# Substitutions in a nanobody against Maintenance system killer protein

The target, Maintenance system killer protein: MQRTAYHINEVLKLLDKAKDDGATVNMKAWTQDGQTIDYTGWLVRGGSWRGGFHRLVNPANGEVRTVPDIFIFNFLGKPVYL

The starting nanobody, numbered sequentially along its chain: QVQLQESGGGLVQAGGSLRLSCKASGITLSTYVTTWYRQAPGKERELVALILRSGKIRTVDSVKGRFTISRDNVQNTVYLEMNNLKPEDTAVYYCNALNIYTDEDYWGQGTQVTVSS

Here is the predicted structure of the unmutated complex.
């Protein structure tokens, strides 16, 4: 059976691996205003106060965004469930 | 001074319903992401549902179709409507208000929900 979704805990492990490997991510997340941002091609800089977010860096322009983990809704083209 | 006050908890039989309220003072909830968490004895606190500043919602799969989060901006209150309650829903339910741009993170003291078998 093909994978249909990721649990958030799987996503977080893969984000930590991407940070360690210097790899880019393939994911989408909401802003707190409900807009969608596609972070595909961004690097993981680090996380997390109190265990709830990651910082992502756009390598094209150096933009940094703080992404709460629970706002991530798509990873590797599949839905993220909590 | 900011205060989040949860209410509406109690004892209910399995299959029953409750509506939790999180009323805020000192802040306007529509400018925050409001989240319901729960914590059962001996377990880690877990997410239940959230409502973004825009009104967009997200609910964990284990309660999807049974629990509904909503916000009343006039009453400055966020609700959690809980239906078809099960014993595994027994926990203290906490309200959280978050604004990541201003680094604000407020919590209520919680309300107990107990679902008997």
């Amino acid at each position: 059976m093909q994978r249909t979704a990721y649990h958030i805990n799987e996503v977080l492990k893969l984000l930590d691996k991407a940070k360690d490997d210097g790899a880019t991510v393939n994911m989408k997340a909401w802003t707190q205003d409900g807009q969608t941002i596609d972070y595909t091609g961004w690097l993981v800089r680090g996380g997390s106060w109190r265990g709830g977010f990651h910082r992502l860096v756009n390598p094209a322009n150096g933009e940094v965004r703080t992404v709460p983990d629970i706002f991530i809704f798509n990873f590797l083209g599949k839905p993220v469930y909590l | 001074q900011v205060q989040l006050q949860e209410s509406g908890g109690g004892l209910v039989q399995a299959g029953g319903s409750l509506r939790l309220s999180c009323k805020a003072s000192g802040i306007t909830l529509s400018t925050y992401v409001t989240t319901w968490y729960r914590q059962a004895p001996g377990k880690e606190r877990e997410l239940v549902a959230l409502i973004l500043r825009s009104g967009k919602i997200r609910t964990v799969d284990s309660v999807k179709g049974r629990f509904t989060i909503s916000r009343d901006n006039v009453q400055n209150t966020v609700y959690l409507e809980m239906n078809n309650l099960k014993p595994e829903d027994t926990a203290v339910y906490y309200c959280n208000a978050l604004n990541i741009y201003t680094d604000e993170d407020y919590w209520g003291q919680g309300t107990q929900v107990t679902v008997s078998s």

No experimental measurements are used; all structures and binding effects are computational predictions.

## Round 1: Ser54→His

Ser54→His, in CDR2, renders the binder less potent in prediction than the starting design, which remains the template. The serine hydrogen-bonds to the backbone of target Asp33, a loop residue. A rigid imidazole ring may be hard to accommodate there, but the variant yields no reliable model against which to check this.

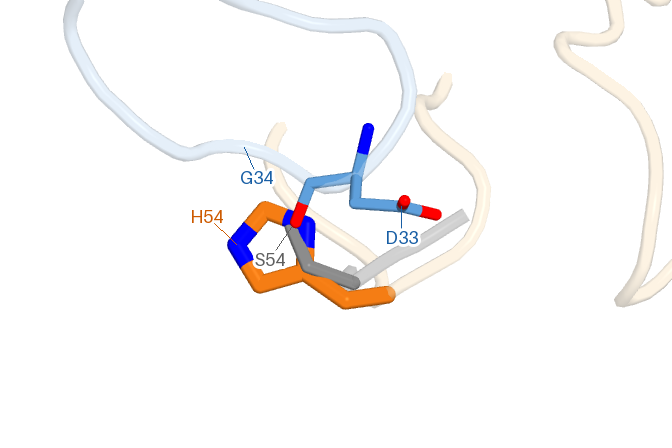
Ser54→His beside target Asp33 and Gly34, with the old side chain gray, the new one orange and target residues blue. Only one of the repeated predictions is pictured each time, with dashes for its possible hydrogen bonds; the text follows the consensus of the predictions, so the two can differ.

## Round 2: Arg58→Phe

The predictions make Arg58→Phe, also in CDR2, a loser for binding, and the template stands. The arginine lies against target Trp30, Phe73 and Leu82 and hydrogen-bonds to the backbone of Ile70, Ile72 and Val80. The variant cannot be placed with confidence. Phenylalanine offers hydrophobic surface but no side-chain donors, so it probably leaves those backbone groups without a partner.

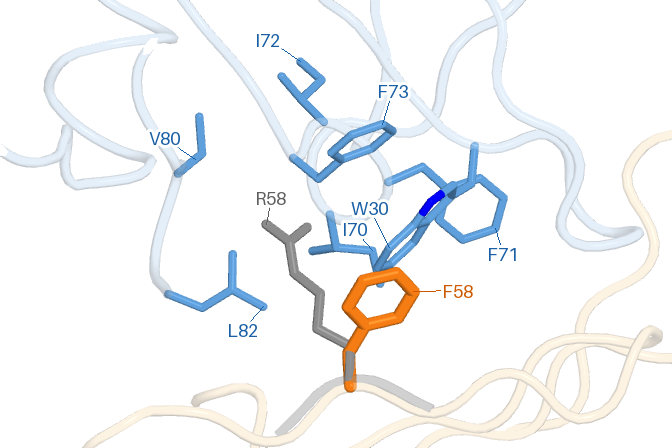
Arg58→Phe laid onto the earlier design's pose, among target Trp30, Ile70, Ile72, Phe73, Val80 and Leu82.

## Round 3: Arg58→Gly

Computationally, the binder carrying Arg58→Gly binds unfavorably compared with the template and is dropped. Its binding mode is uncertain. Having no side chain, glycine can supply neither the arginine's hydrogen bonds nor its contact with target Trp30, Phe73 and Leu82, and it may also loosen CDR2.

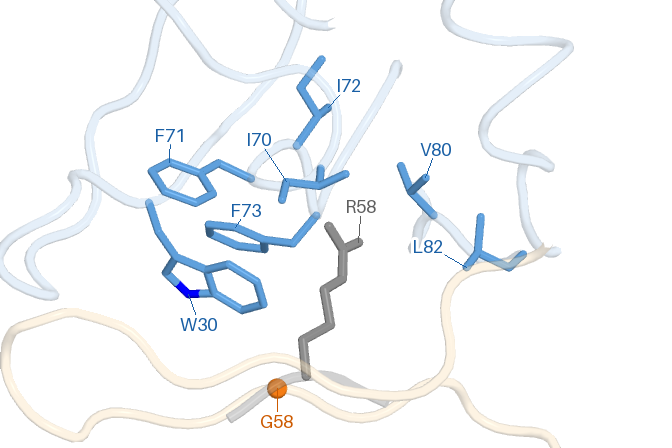
Arg58→Gly with target Trp30, Ile70, Ile72, Phe73, Val80 and Leu82.

## Round 4: Ile100→Phe

Ile100→Phe, in CDR3, leaves the binder neither more nor less potent in prediction, so isoleucine stays. Both residues make a hydrogen bond from their backbone to target Gln32 and rest against Gln32 and Pro68. The larger ring also reaches target Phe53 and Phe71. There appears to be room for an aromatic group, although the added contact brings no evident benefit.

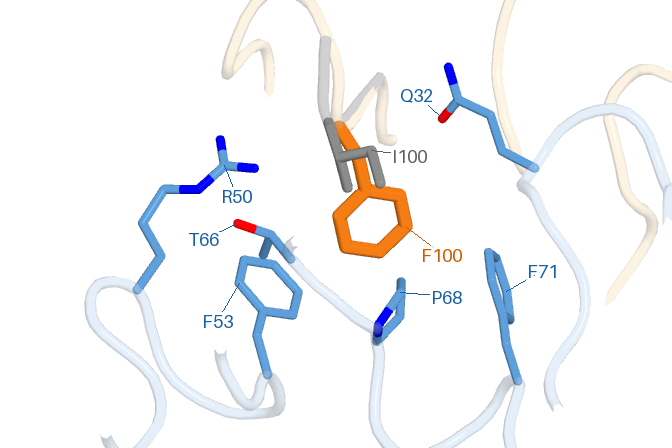
Ile100→Phe with target Gln32, Phe53, Pro68 and Phe71.

## Round 5: Arg53→Ser

Arg53→Ser, in CDR2, counts as neutral for predicted binding and is not adopted. The arginine contacts target Gln32 and Asp33 and forms a salt bridge with the latter. Serine gives up these interactions, keeps the backbone-to-backbone hydrogen bond with Gln32 and adds a bond to that residue's main chain. Either the new bond compensates or the salt bridge contributes little.

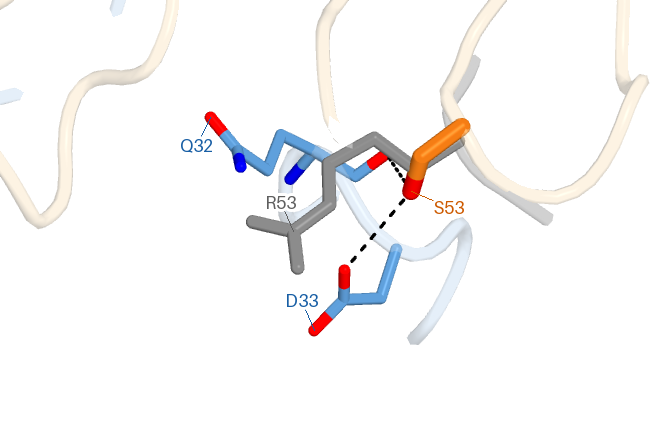
Arg53→Ser next to target Gln32 and Asp33.

## Round 6: Leu50→Ser

With Leu50→Ser in CDR2, the binder is computed to bind less favorably than the template, which is retained. The leucine sits against Ile70, in a helix of the target. No dependable complex emerges for the variant, but a small hydroxyl side chain is plausibly a poor cover for this aliphatic surface.

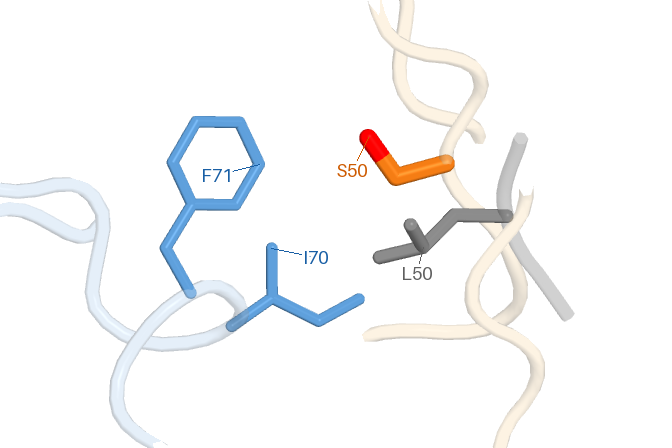
Leu50→Ser facing target Ile70 and Phe71.

## Round 7: Leu98→Met

Leu98→Met, in CDR3, renders the binder more potent in prediction, and the variant becomes the template. The leucine only grazes target Gln32. Methionine also brushes Pro68 and Phe71, though all its contacts remain marginal. Its longer, unbranched chain may settle more easily at the edge of this hydrophobic patch, but such light contacts do not fully explain the gain.

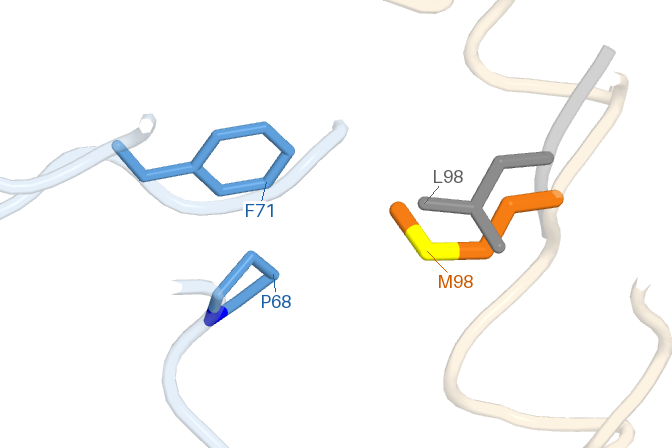
Leu98→Met near target Pro68 and Phe71.

## Round 8: Leu52→Tyr

Leu52→Tyr, in CDR2, is a heavy loser for predicted binding, and the Met98 template is kept. The leucine nestles among target Trp30, Gln32 and Phe71, whereas the tyrosine variant finds no convincing placement. A bulky ring with a polar tip probably fits badly in a space bordered by the target's own aromatic side chains.

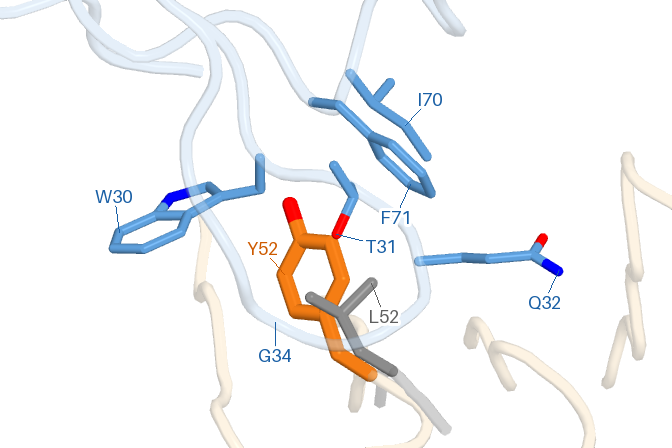
Leu52→Tyr among target Trp30, Gln32, Ile70 and Phe71.

## Round 9: Arg53→Thr

Computationally, the binder carrying Arg53→Thr binds comparably to the template, which keeps its arginine. Like serine, threonine loses the salt bridge with target Asp33, preserves the backbone pairing with Gln32 and adds a hydrogen bond to the Gln32 main chain. The agreement suggests that this CDR2 position matters more for its backbone than for its charge.

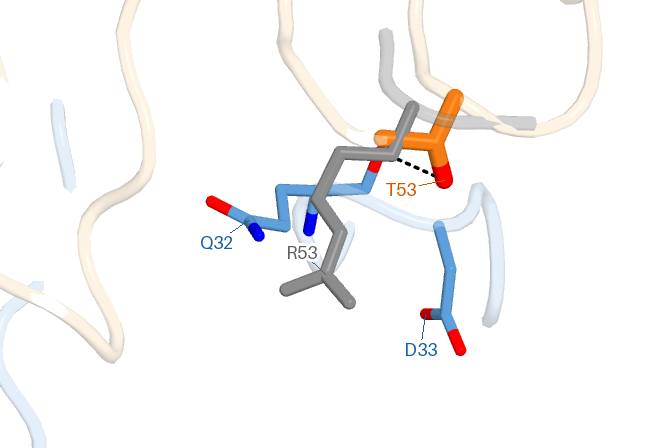
Arg53→Thr beside target Gln32 and Asp33.

## Round 10: Arg58→Tyr

Arg58→Tyr lowers the binder's predicted potency and is not carried forward. Tyrosine still meets target Trp30 and Leu82, but loses Phe73 and the hydrogen bonds to the backbone of Ile70, Ile72 and Val80. Elsewhere, binder Met98 closes in on target Pro68, while framework Asp61 parts from target Tyr81. A phenolic hydroxyl seems unable to replace the guanidinium group, which donates hydrogen bonds in several directions.

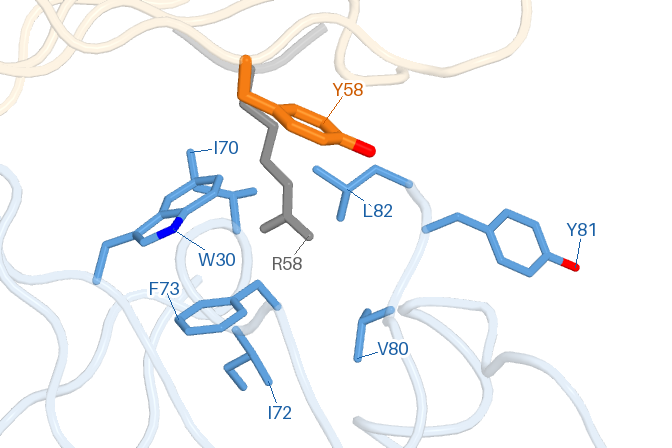
Arg58→Tyr with target Trp30, Ile70, Ile72, Phe73, Val80, Tyr81 and Leu82.

## Round 11: Lys56→Pro

The calculations mark Lys56→Pro, in CDR2, as a major loser for binding, so the template is unchanged. The lysine runs along target Trp30 and hydrogen-bonds to the backbone of Gly34, both strand residues. The variant's orientation on the target is unresolved. Proline lacks the lysine's reach and amino group, and its constrained backbone may distort the loop.

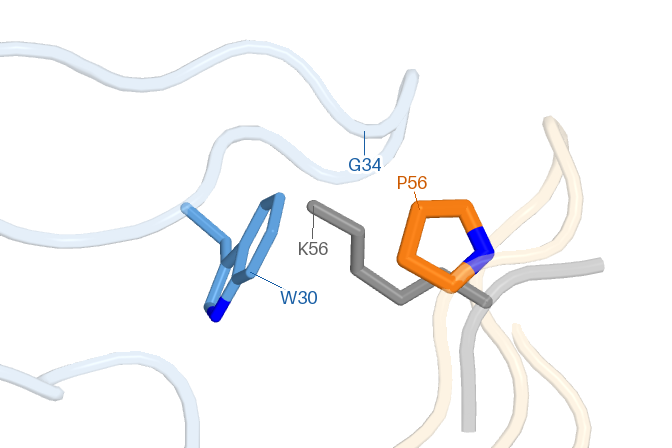
Lys56→Pro alongside target Trp30 and Gly34.

## Round 12: Asn99→Ile

The binder carrying Asn99→Ile, in CDR3, is computed to bind far less favorably than the template and is discarded. The asparagine hydrogen-bonds to target Gln32. No trustworthy model is obtained with isoleucine, whose branched, nonpolar side chain is likely to suit the glutamine amide poorly and could alter the shape of CDR3.

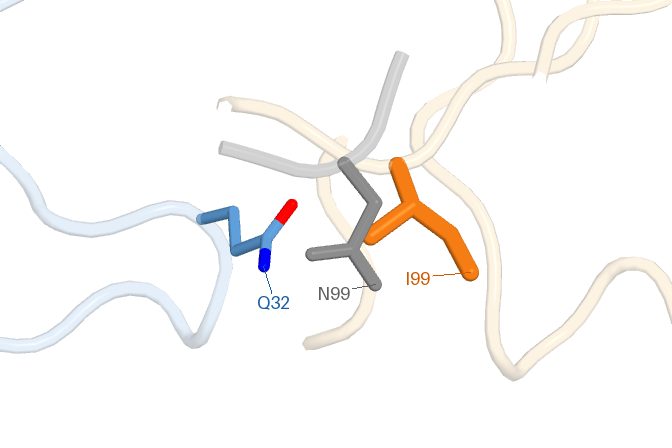
Asn99→Ile next to target Gln32.

## Round 13: Ser54→Lys

Ser54→Lys raises the binder's predicted potency and joins Met98 in the template. Lysine gives up the serine's hydrogen bond to the backbone of target Asp33 but stays in contact with that residue, and binder Lys56 now rests against target Gly34. A flexible, positive side chain may suit the acidic neighbor better than serine or histidine does, although no salt bridge is modelled. The lost hydrogen bond appears dispensable, so it is unlikely to explain the histidine result alone.

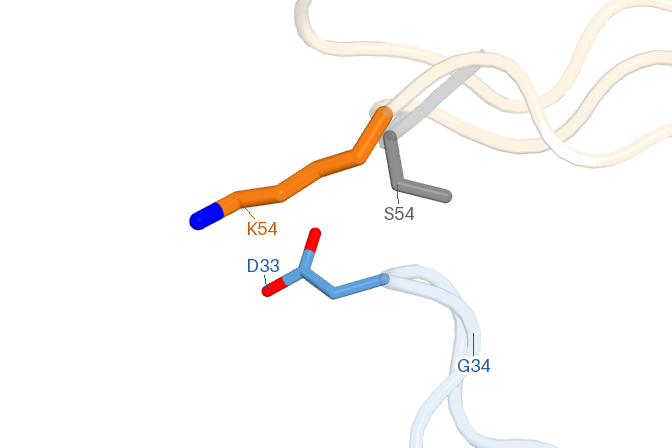
Ser54→Lys beside target Asp33 and Gly34.

## Round 14: Val33→Ile

Val33→Ile, in CDR1, is by a wide margin a loser for predicted binding, and valine is retained. Both residues touch target Gln32 and Phe71, and the variant even gains a contact between binder Ile100 and Phe71. The contacts therefore do not account for the loss. One possibility is that the extra methylene group crowds a closely fitted site.

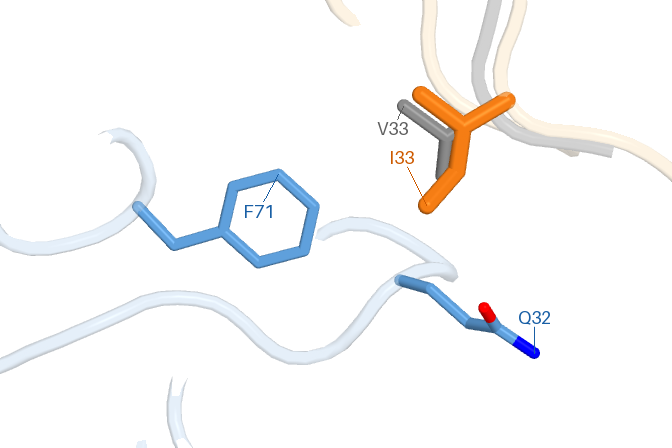
Val33→Ile against target Gln32 and Phe71.

## Round 15: Leu52→Met

Computationally, the binder carrying Leu52→Met binds unfavorably compared with the template and is set aside. Methionine keeps the leucine's contacts with target Trp30 and Phe71 and adds Gln32. Binder Leu50 also reaches target Phe71, and binder Ile100 reaches target Thr66. Since these additions do not help, and tyrosine also fares poorly, the site may depend on leucine's compact, branched shape.

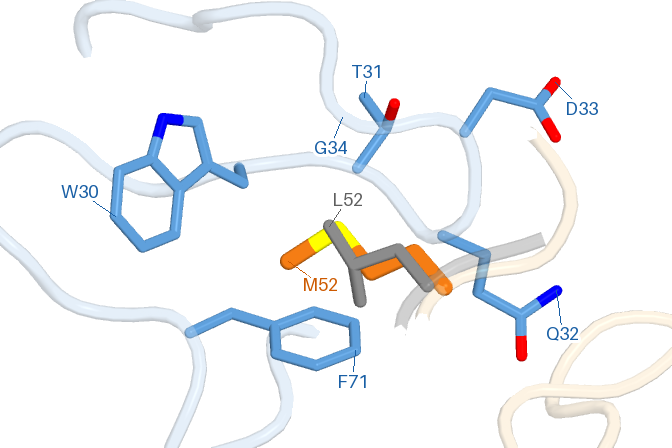
Leu52→Met among target Trp30, Gln32 and Phe71.

## Round 16: Arg58→Ile

Arg58→Ile renders the binder less potent in prediction, and arginine stays in the template. Isoleucine retains only the contact with target Trp30 and makes none of the hydrogen bonds to the target backbone. Binder Leu52 also loses Trp30, and binder Lys56 loses its close fit with target Gly34. The arginine thus appears both to anchor CDR2 and to help seat its neighbors.

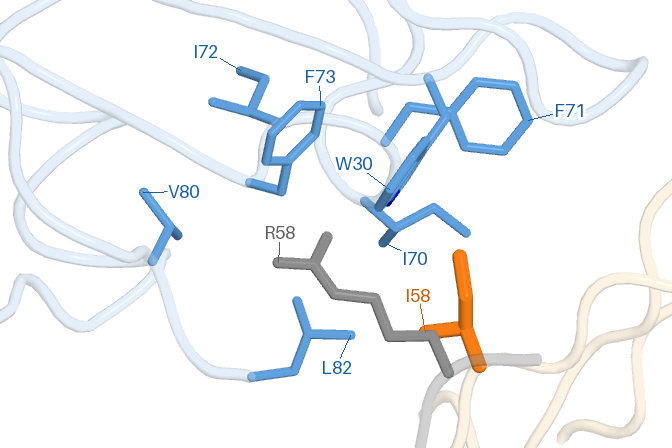
Arg58→Ile with target Trp30, Ile70, Ile72, Phe73, Val80 and Leu82.

## Round 17: Tyr101→Asp

The predictions make Tyr101→Asp, in CDR3, a winner for binding, and it enters the template alongside Lys54 and Met98. By this stage the tyrosine makes only glancing contact with target Thr31, Gln32 and Arg65. Aspartate instead hydrogen-bonds to Gln32. The gain probably comes from exchanging a large, loosely engaged ring for a short acceptor with a defined partner.

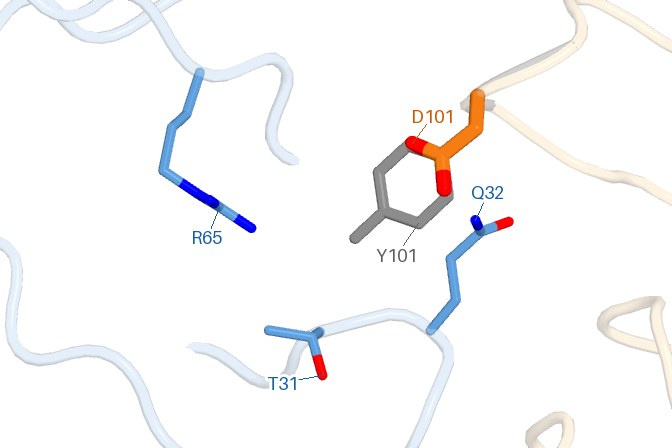
Tyr101→Asp near target Thr31, Gln32 and Arg65.

## Round 18: Asn99→Thr

With Asn99→Thr, the binder is computed to bind less favorably than the template, so asparagine is kept. Threonine still hydrogen-bonds to target Gln32, and the contacts alone do not explain the decline. Both threonine and isoleucine branch at the β-carbon, which may suit this CDR3 position poorly; threonine's hydroxyl could be why its penalty is milder.

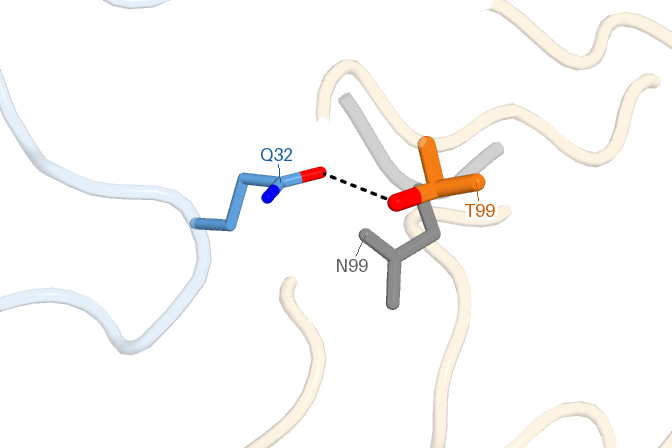
Asn99→Thr beside target Gln32.

## Final design

The best design carries Ser54→Lys, Leu98→Met and Tyr101→Asp. It is predicted to bind far better than the starting nanobody, and its interface is modelled with moderate confidence.

Its sequence is: QVQLQESGGGLVQAGGSLRLSCKASGITLSTYVTTWYRQAPGKERELVALILRKGKIRTVDSVKGRFTISRDNVQNTVYLEMNNLKPEDTAVYYCNAMNIDTDEDYWGQGTQVTVSS

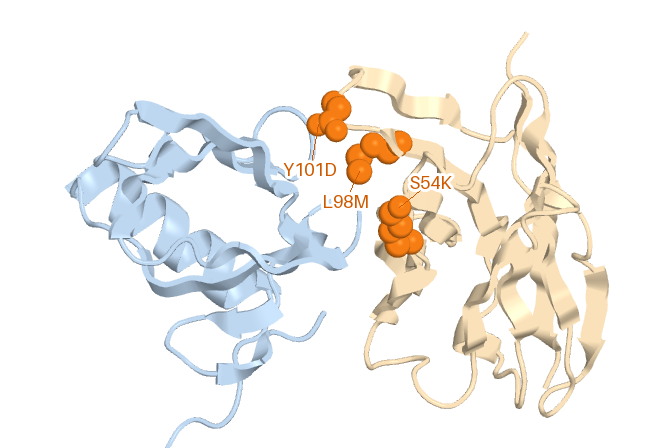
The whole final complex, with the target pale blue, the binder pale orange and the side chains that differ from the start as orange spheres.

## What the predictions favor for this target

The predictions favor arginine at binder position 58, where it combines contact with target Trp30, Phe73 and Leu82 with hydrogen bonds to the backbone of Ile70, Ile72 and Val80. None of the aromatic, aliphatic or glycine replacements matches it.

Over target Trp30, Ile70 and Phe71, they favor closely sized aliphatic side chains: binder Val33, Leu50 and Leu52, with Met98 at the margin. Binder Lys56 adds a long side chain along Trp30 and Gly34.

Around target Gln32, they favor short polar partners, namely binder Asn99 and Asp101, together with backbone hydrogen bonds from positions 53 and 100. Those last two positions are tolerant, with 53 accepting arginine, serine or threonine and 100 accepting isoleucine or phenylalanine. Beside target Asp33, lysine is preferred at binder position 54.

The substitutions to avoid are those that enlarge binder Val33, reshape Leu52, make Leu50 small and polar, remove Arg58, or place histidine at 54, proline at 56 or a β-branched residue at 99. Additional contacts alone are an unreliable guide, since predicted binding here seems to depend more on close fit and well-placed hydrogen bonds.